# Reading an antibody interface with a lipoyl-binding domain protein

The target is a lipoyl-binding domain-containing protein from Dehalobacter. The site is a patch of strands and loops that mixes charged, aromatic and glycine residues, and the binder is an antibody Fv.

Target sequence: MLEIKLNKNLCGIFKVGRVFVKEGDSVHCGEGLFTIEANKINTAIYANFEGEIISMNLAGGNVVKPDSIILTVDGQVVKESKTIIAN

Starting design: VH: EVQLVESGGGVVQPGGSLRLSCAASGFTFSKIGMHWVRQAPGKGLEWVSVISWNGEYKYYADSVKGRFSISRDDSKNSLYLQMNSLRTEDTALYYCAKVRSDDGTPPGSVGPGLDVWGQGTTVTVSS VL: QSVLTQPPSASGTPGQRVTISCSGSSSKFAKKRVNWYQQLPGTAPKLLIYSNDERPSGVPDRFSGSKSGTSASLAISGLQSEDEADYYCAADLVKPPGVFGGGTKLTVL

Structure prediction before any mutation:
């Protein structure tokens, strides 16, 4: 079971824009998960893992801190990411 | 209008090669994952391959691994399937299909439904 | 290896409700989303249901999908003669990211 968080190296606190995935989805590396908003700019966060989303703690408008678990995934890490940490 | 048009099919001998093309229009091709699906005469649908929107994720059915190569050229709105070492069991109608997207924002998904399909191009492998 | 199993045929009369099943051989299939495709004779497949039970725009609400455990089901209520087609379930099993069931030929009597 992977726990997915924003990378601590991202400075600040981000608001979730759009969420492209839901519980039960199969996800593949490179797939867009959600956007984060800063200064009216949306940045897409892409998966570095593959597997099935078991639970989500994401909703549009919510604030995400780097140490918060945003997804749990039944799967595996495929490559390193600069934006998310999968443990 | 969203359209996918396959081409490049033909008759080849076993061991031969063929390259299929799929021309896309009516959507932002560079943001959408693409699939190849085939259907042998009188048979059901068989998934062949997928390529993600950015080309970094590719996957193949076991029946074609090592012989087929999927690629895309976003500047030409085109999807390709290079088929090498063809076998008689590769005889089929080959469809390209696009991954469903609600509004064209960057999902990058390769998994949900395939909402638009082309008409197919026929590949016949016979001696 | 998960294989999606469908009955090879189904039949009904106009106005009837029919169901087409799709089952996976693995307990892992219970967590997977299922799509359904309709293929009218001589045409490309059409996405009929995605994510177990969602209908794309333009698909009548007499088509419905459901999933329970390792079994998914497509239901067609108010059966019409134009519903005579082949129906395929499909899933993203992660590895492979695509698989189709064997298909069900629906005959409207």
């Amino acid at each position: 079971m992977l726990e997915i968080k924003l990378n601590k190296n991202l400075c600040g606190i981000f608001k979730v824009g759009r969420v492209f995935v839901k519980e039960g989805d199969s996800v593949h590396c490179g797939e867009g998960l959600f956007t984060i908003e800063a200064n009216k700019i949306n940045t897409a966060i892409y998966a570095n893992f593959e597997g099935e989303i078991i639970s989500m703690n994401l909703a549009g408008g919510n604030v995400v801190k780097p140490d918060s678990i945003i997804l749990t995934v039944d799967g595996q890490v495929v490559k390193e990411s600069k934006t998310i940490i999968a443990n | 209008e969203v359209q996918l048009v396959e081409s490049g099919g033909g008759v080849v001998q076993p061991g031969g090669s063929l390259r299929l093309s799929c021309a896309a229009s009516g959507f932002t091709f560079s943001k959408i994952g693409m699939h190849w699906v085939r259907q042998a005469p009188g048979k059901g649908l068989e998934w062949v391959s997928v390529i993600s929107w950015n080309g970094e994720y590719k996957y193949y059915a076991d029946s074609v691994k090592g012989r087929f190569s999927i690629s895309r050229d976003d500047s030409k709105n085109s999807l390709y399937l290079q088929m090498n070492s063809l076998r008689t069991e590769d005889t089929a109608l080959y469809y390209c299909a696009k991954v469903r997207s609600d509004d064209g924002t960057p999902p990058g998904s390769v998994g949900p439904g395939l909402d638009v399909w082309g008409q197919g191009t026929t590949v016949t492998v016979s001696s | 290896q998960s294989v999606l199993t469908q009955p090879p045929s189904a039949s009904g009369t106009p106005g009837q409700r029919v169901t087409i099943s799709c089952s996976g051989s693995s307990s892992k299939f219970a967590k997977k989303r299922v799509n359904w495709y309709q293929q009218l004779p001589g045409t490309a497949p059409k996405l009929l249901i995605y994510s177990n039970d969602e209908r794309p725009s333009g698909v009548p609400d007499r088509f419905s999908g459901s999933k329970s455990g390792t079994s998914a089901s497509l239901a067609i209520s108010g059966l019409q003669s134009e519903d005579e087609a082949d129906y395929y379930c499909a899933a993203d099993l992660v590895k492979p990211p695509g698989v189709f069931g064997g298909g069900t030929k629906l005959t409207v009597l």

Binder residues carry H: for the heavy chain or L: for the light chain, and target residues have no prefix. Numbering is sequential along each chain. All structures and effects on binding described here are computed, not measured.

At the start, the heavy chain reaches Arg18, Phe20, His28, Gly30, Tyr46 and Lys79. The light chain meets Glu23, Ser26, His28 and the stretch from Glu50 to Glu52. Each mutant is compared with the reference, meaning the best design so far.

## 1. H:G104E

H:G104E in CDR-H3 increases predicted affinity, and this mutant becomes the reference. The glycine has no steady contact, while the glutamate just grazes Arg18. Opposite charges may help, although no salt bridge appears.

The light chain adjusts too. L:Lys31 moves from Glu52 to Gly24, and L:Lys32 gains a hydrogen bond to Ser26. L:Arg33 loses its bond to the Glu23 backbone, and L:Asp92 stops resting against His28. The benefit may therefore be partly indirect.

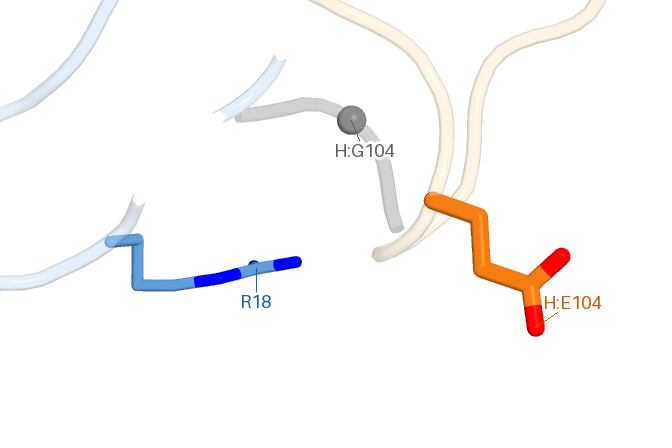
H:G104E near Arg18, with the old binder laid onto the new pose, the old side chain gray, the new one orange and target residues blue. Throughout, dashed lines are the polar contacts of just the one model drawn; the discussion ignores those that don't recur across predictions.

## 2. H:I32V, H:D103G and H:V110I

Predicted binding is weaker with H:I32V, H:D103G and H:V110I. The CDR-H1 position makes no steady contact either way. In CDR-H3, H:Gly103 keeps the backbone hydrogen bond to Arg18 but lacks the aspartate's salt bridge. H:Ile110 only brushes Glu31, whereas valine lies against His28. The lost charge pair is a plausible cause, but it is not tested alone.

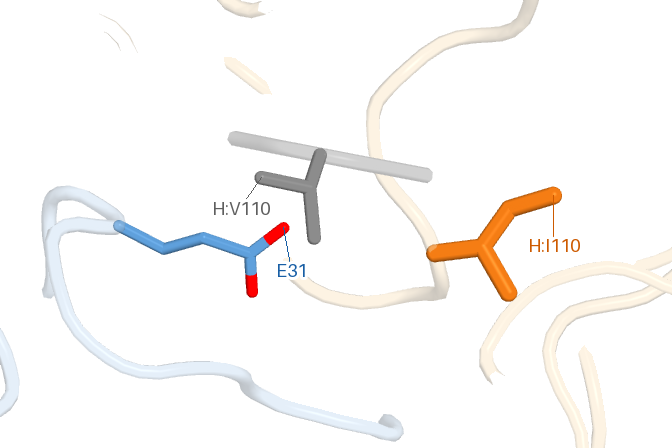
H:V110I and Glu31, with the old binder laid onto the new pose.

## 3. L:V94I

L:V94I in CDR-L3 lowers predicted affinity. Isoleucine keeps valine's contacts with Ser26 and Gly51 and adds Glu52, while H:Pro107 gains contact with Tyr46. These contacts do not explain the decline, and they show that touching more of the target need not help.

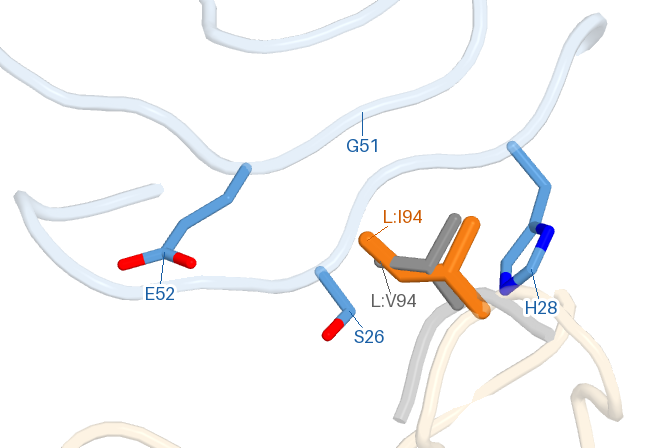
L:V94I among Ser26, His28, Gly51 and Glu52.

## 4. L:P97L

With L:P97L, predicted binding is much weaker. The CDR-L3 proline sits against His28, but leucine finds no steady partner, and L:Val94 loses Gly51. Proline restricts the backbone, so it probably supplies both a surface for histidine and a loop shape that positions its neighbors.

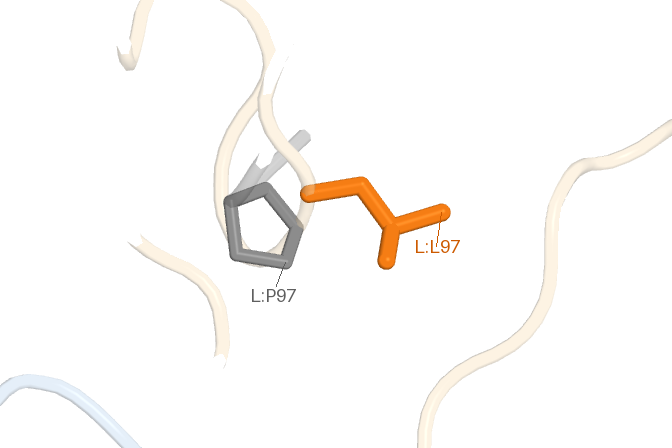
L:P97L, with the old binder laid onto the new pose and no target residue close enough to draw.

## 5. L:K32N, L:D92L and L:K95S

Combining L:K32N, L:D92L and L:K95S sharply decreases predicted affinity. In the reference, L:Lys32 of CDR-L1 bonds to Ser26 and pairs with Glu52. In CDR-L3, the L:Asp92 backbone bonds to Ser26, and L:Lys95 pairs with Glu50. The mutant cannot be placed reliably, so its contacts are unknown. Removing positive charge opposite the glutamates is a reasonable suspect, though no single change can be blamed.

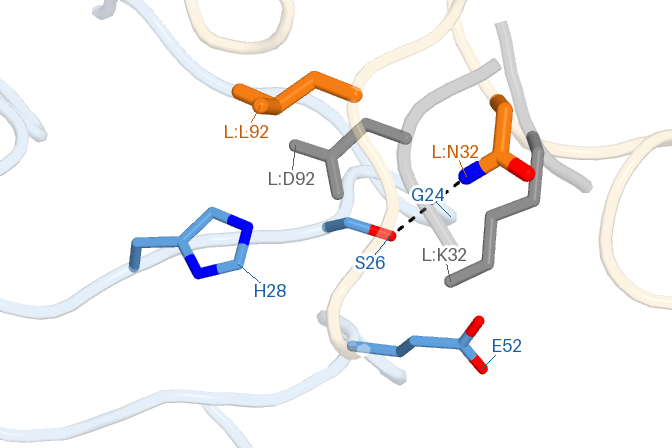
L:K32N and L:D92L with Gly24, Ser26, His28 and Glu52.

## 6. H:P107E, H:G108H and H:V110S

The CDR-H3 changes H:P107E, H:G108H and H:V110S give far lower predicted affinity. In the reference, H:Pro107 lies on Phe20 and forms a backbone-to-backbone hydrogen bond with Gly32. H:Gly108 skims Gly30 and Glu31, and H:Val110 leans on His28. The mutant's position on the target is uncertain. Polar replacements may suit these rings poorly, and losing proline may also loosen the loop.

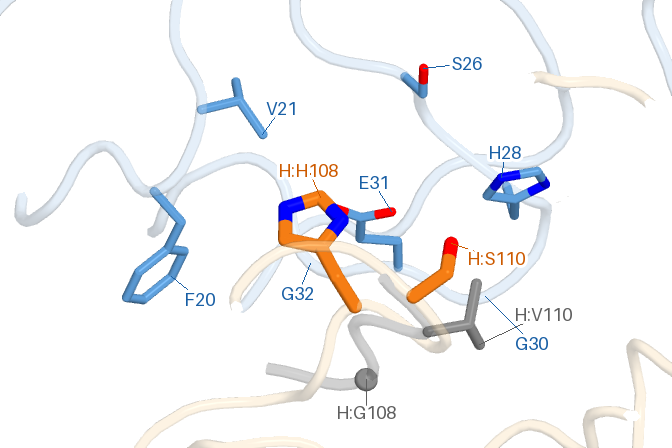
H:G108H and H:V110S near Phe20, His28, Gly30, Glu31 and Gly32, with the mutant laid onto the earlier design's pose.

## 7. L:D92Y

L:D92Y leaves predicted affinity essentially unchanged, so the reference stays. The backbone bond to Ser26 gives way to a tyrosine that touches and hydrogen-bonds with His28 and Glu31. In CDR-L1, L:Lys28 also gains a salt bridge to Glu52. The gains and losses seem to balance, suggesting that this position does not require an acid.

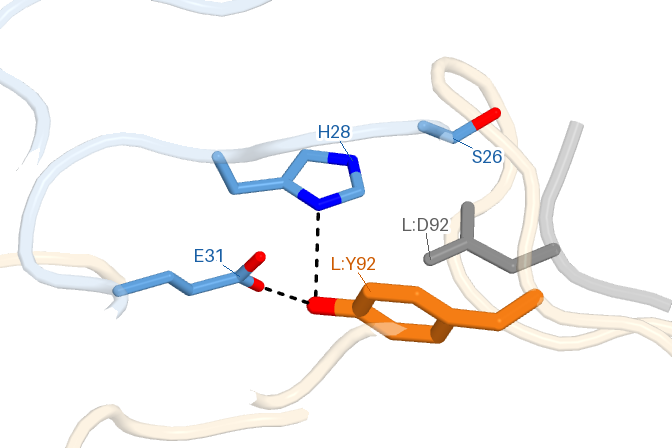
L:D92Y beside Ser26, His28 and Glu31.

## 8. H:G108W

Predicted binding is about the same with H:G108W, which is not kept. Tryptophan settles against Glu31, where glycine makes only glancing contact with Gly30 and Glu31. There appears to be room for bulk here, but little reward for filling it.

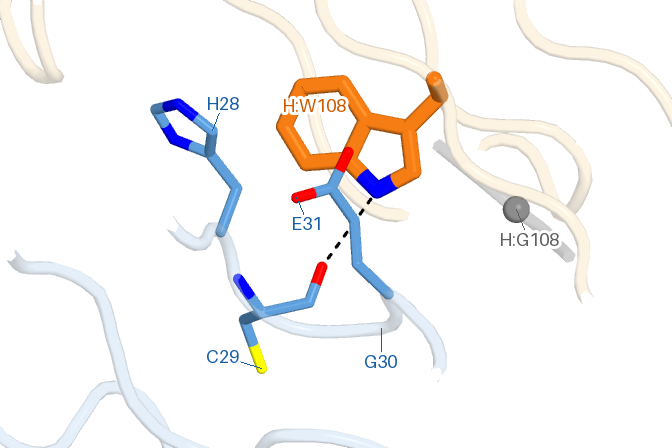
H:G108W near His28, Cys29, Gly30 and Glu31, with the old binder laid onto the new pose.

## 9. L:R33Y

Predicted affinity decreases steeply with L:R33Y in CDR-L1. Arginine forms a salt bridge with Asp25 while lying against the similarly charged Lys22. Tyrosine keeps the Lys22 contact but loses the bridge. Elsewhere, L:Lys31 loses Gly24 and L:Asp92 regains His28. Attraction to Asp25 apparently outweighs any repulsion from Lys22.

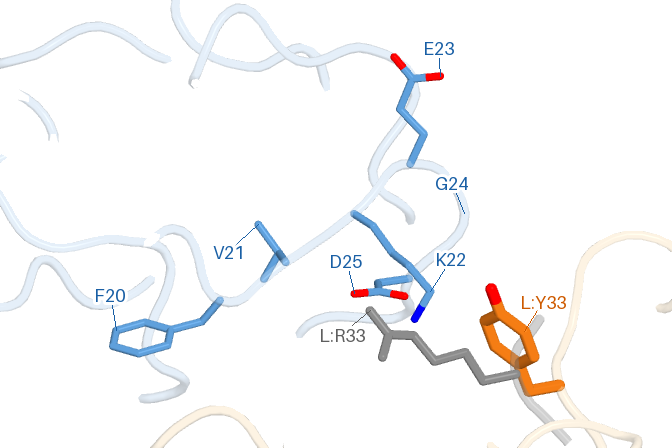
L:R33Y beside the target stretch from Phe20 to Asp25.

## 10. L:K95G

L:K95G makes predicted binding much weaker. The salt bridge to Glu50 disappears, glycine makes only faint contact with His28, and L:Pro97 loses its hold on that ring. Both the missing charge and glycine's flexibility could contribute. This single change also suggests that losing the lysine matters in mutant 5.

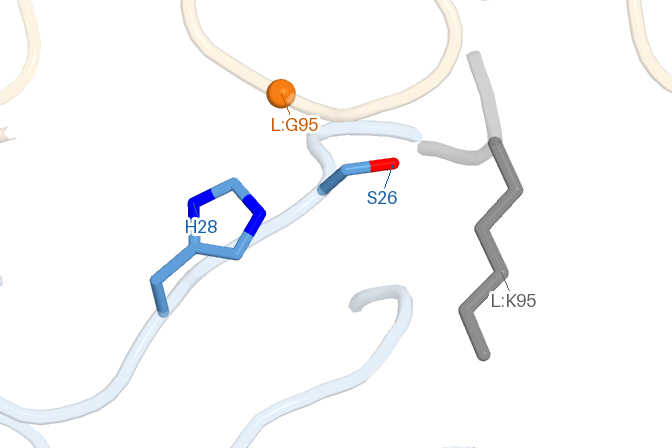
L:K95G with Ser26 and His28, the old binder laid onto the new pose.

## 11. L:D92L and L:K95L

Together, L:D92L and L:K95L lower predicted affinity greatly. No dependable pose emerges to compare with the reference's Ser26 backbone bond and Glu50 salt bridge. Leucine offers bulk but no charge to match Glu50. Every mutant lacking L:Lys95 fares badly, which points to that loss, although L:D92L may add its own cost.

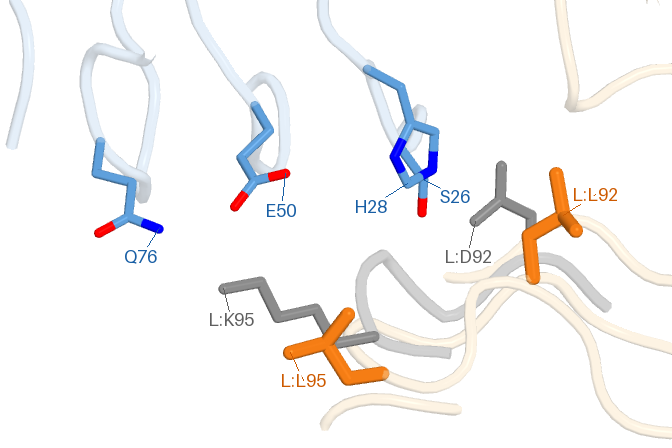
L:D92L and L:K95L with Ser26, His28, Glu50 and Gln76, the mutant laid onto the earlier design's pose.

## 12. H:T105E, H:V110P and L:L93A

Predicted affinity is lower for H:T105E, H:V110P and L:L93A. In CDR-H3, H:Glu105 pairs with Arg18 and presses on Phe20, which threonine only grazes. H:Pro110 leaves His28 for Phe20 and Gly32. In CDR-L3, L:Ala93 exchanges leucine's slight Ser26 contact for a backbone bond to His28.

H:Gly108 also bonds to Gly32, and L:Lys28 and L:Lys31 gain salt bridges, but L:Asp92 loses its Ser26 bond. Rearrangement around Ser26 and His28 may offset the gains, though the contacts give no clear explanation.

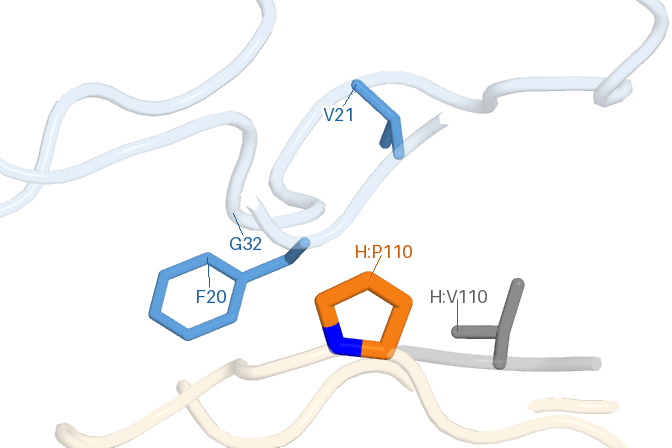
H:V110P with Phe20, Val21 and Gly32, the old binder laid onto the new pose.

## 13. L:L93I

L:L93I weakens predicted binding. Leucine lightly touches Ser26, and isoleucine adds only a marginal contact with His28, yet the pose shifts. Isoleucine branches closer to the backbone, which may disturb how CDR-L3 sits.

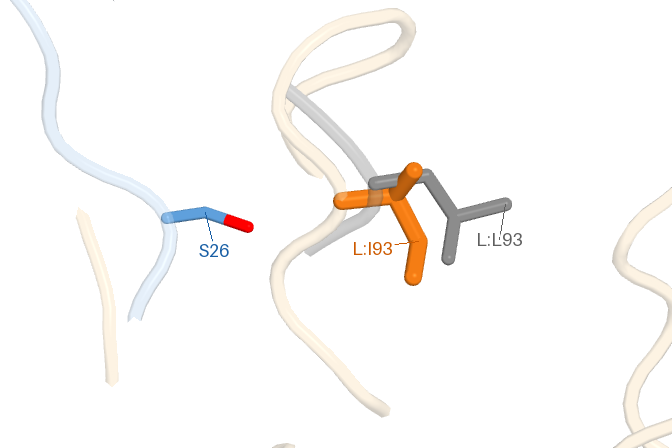
L:L93I next to Ser26.

## 14. H:K31E, H:W53Y and H:V110I

Predicted binding is stronger with H:K31E, H:W53Y and H:V110I, and all three enter the reference. The CDR-H1 position has no steady contact before or after. In CDR-H2, tyrosine gives up tryptophan's Tyr46 contact and its hydrogen bond to the Gly30 backbone. H:Ile110 keeps His28 and adds a backbone bond to Glu31, while H:Pro107 now nestles against Gly32 and Tyr46.

The smaller CDR-H2 ring may let CDR-H3 settle more closely. However, H:V110I also occurs in the weaker mutant 2, so the credit belongs to the combination.

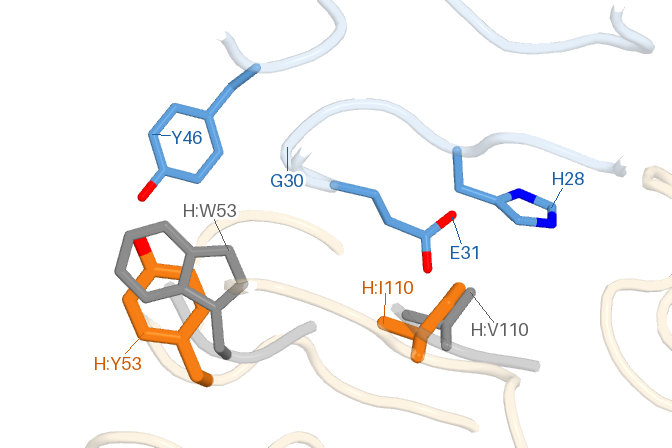
H:V110I and H:W53Y with His28, Gly30, Glu31 and Tyr46.

## 15. H:L114I and L:G98F

H:L114I in CDR-H3 and L:G98F in CDR-L3 raise predicted affinity, and both are kept. Neither position steadily contacts the target, before or after. Instead, L:Lys28 gains a salt bridge to Glu52, and L:Lys32 and L:Val94 close against that same glutamate, while L:Lys32 loses a bond to the Gly24 backbone. The changes may act by reshaping the loops from behind, and their separate effects are unknown.

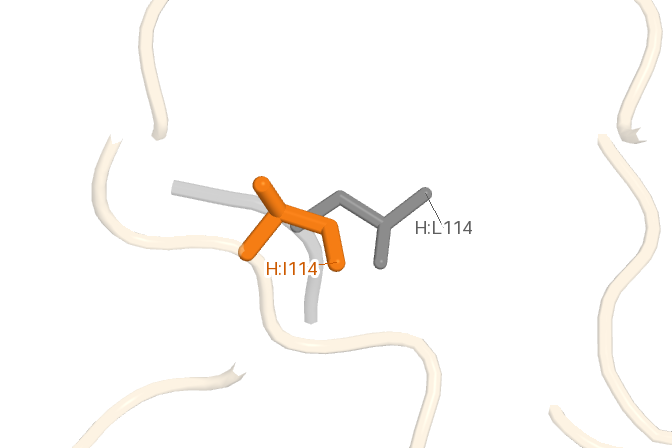
H:L114I, with no target residue close enough to draw.

## The final design

Mutant 15 is the best overall, with a confidently modelled interface and far higher predicted affinity than the start. It carries H:K31E, H:W53Y, H:G104E, H:V110I, H:L114I and L:G98F.

Final design: VH: EVQLVESGGGVVQPGGSLRLSCAASGFTFSEIGMHWVRQAPGKGLEWVSVISYNGEYKYYADSVKGRFSISRDDSKNSLYLQMNSLRTEDTALYYCAKVRSDDETPPGSIGPGIDVWGQGTTVTVSS VL: QSVLTQPPSASGTPGQRVTISCSGSSSKFAKKRVNWYQQLPGTAPKLLIYSNDERPSGVPDRFSGSKSGTSASLAISGLQSEDEADYYCAADLVKPPFVFGGGTKLTVL

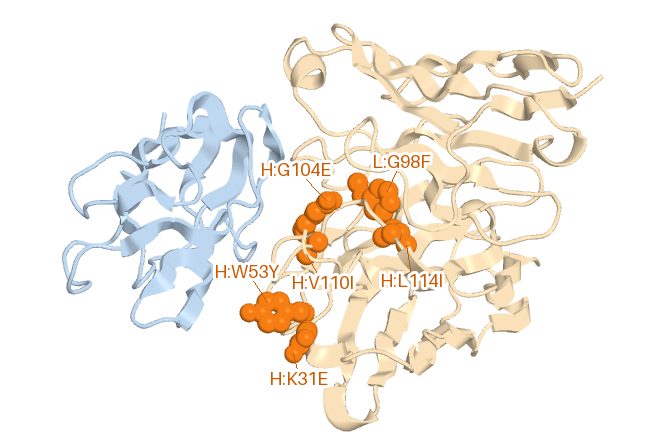
The whole final complex, with the target pale blue, the binder pale orange and side chains that differ from the start as orange spheres.

## What this target wants

The predictions favor positive light-chain residues facing the target's acids. The clearest cases are L:Arg33 opposite Asp25 and L:Lys95 opposite Glu50. L:Lys28 and L:Lys32 pair with Glu52, and L:Lys31 with Glu23, though none is tested alone. On the heavy chain, acids lie near the target's bases, with H:Glu56 at Lys79 and H:Asp103 and H:Glu104 in the loop by Arg18.

The target's rings appear to suit compact nonpolar partners: H:Pro106 and H:Pro107 at Phe20, and H:Ile110 and L:Pro97 at His28. In CDR-L3, the predictions prefer L:Leu93 and L:Val94 to isoleucine, while L:Asp92 tolerates tyrosine. H:Gly108 likewise tolerates tryptophan without benefit.

They argue against neutralizing L:Arg33 or L:Lys95, replacing L:Pro97 with leucine, or making the stretch from H:Pro107 to H:Ile110 broadly polar. They favor preserving these charge pairs and loop shapes over simply adding contacts.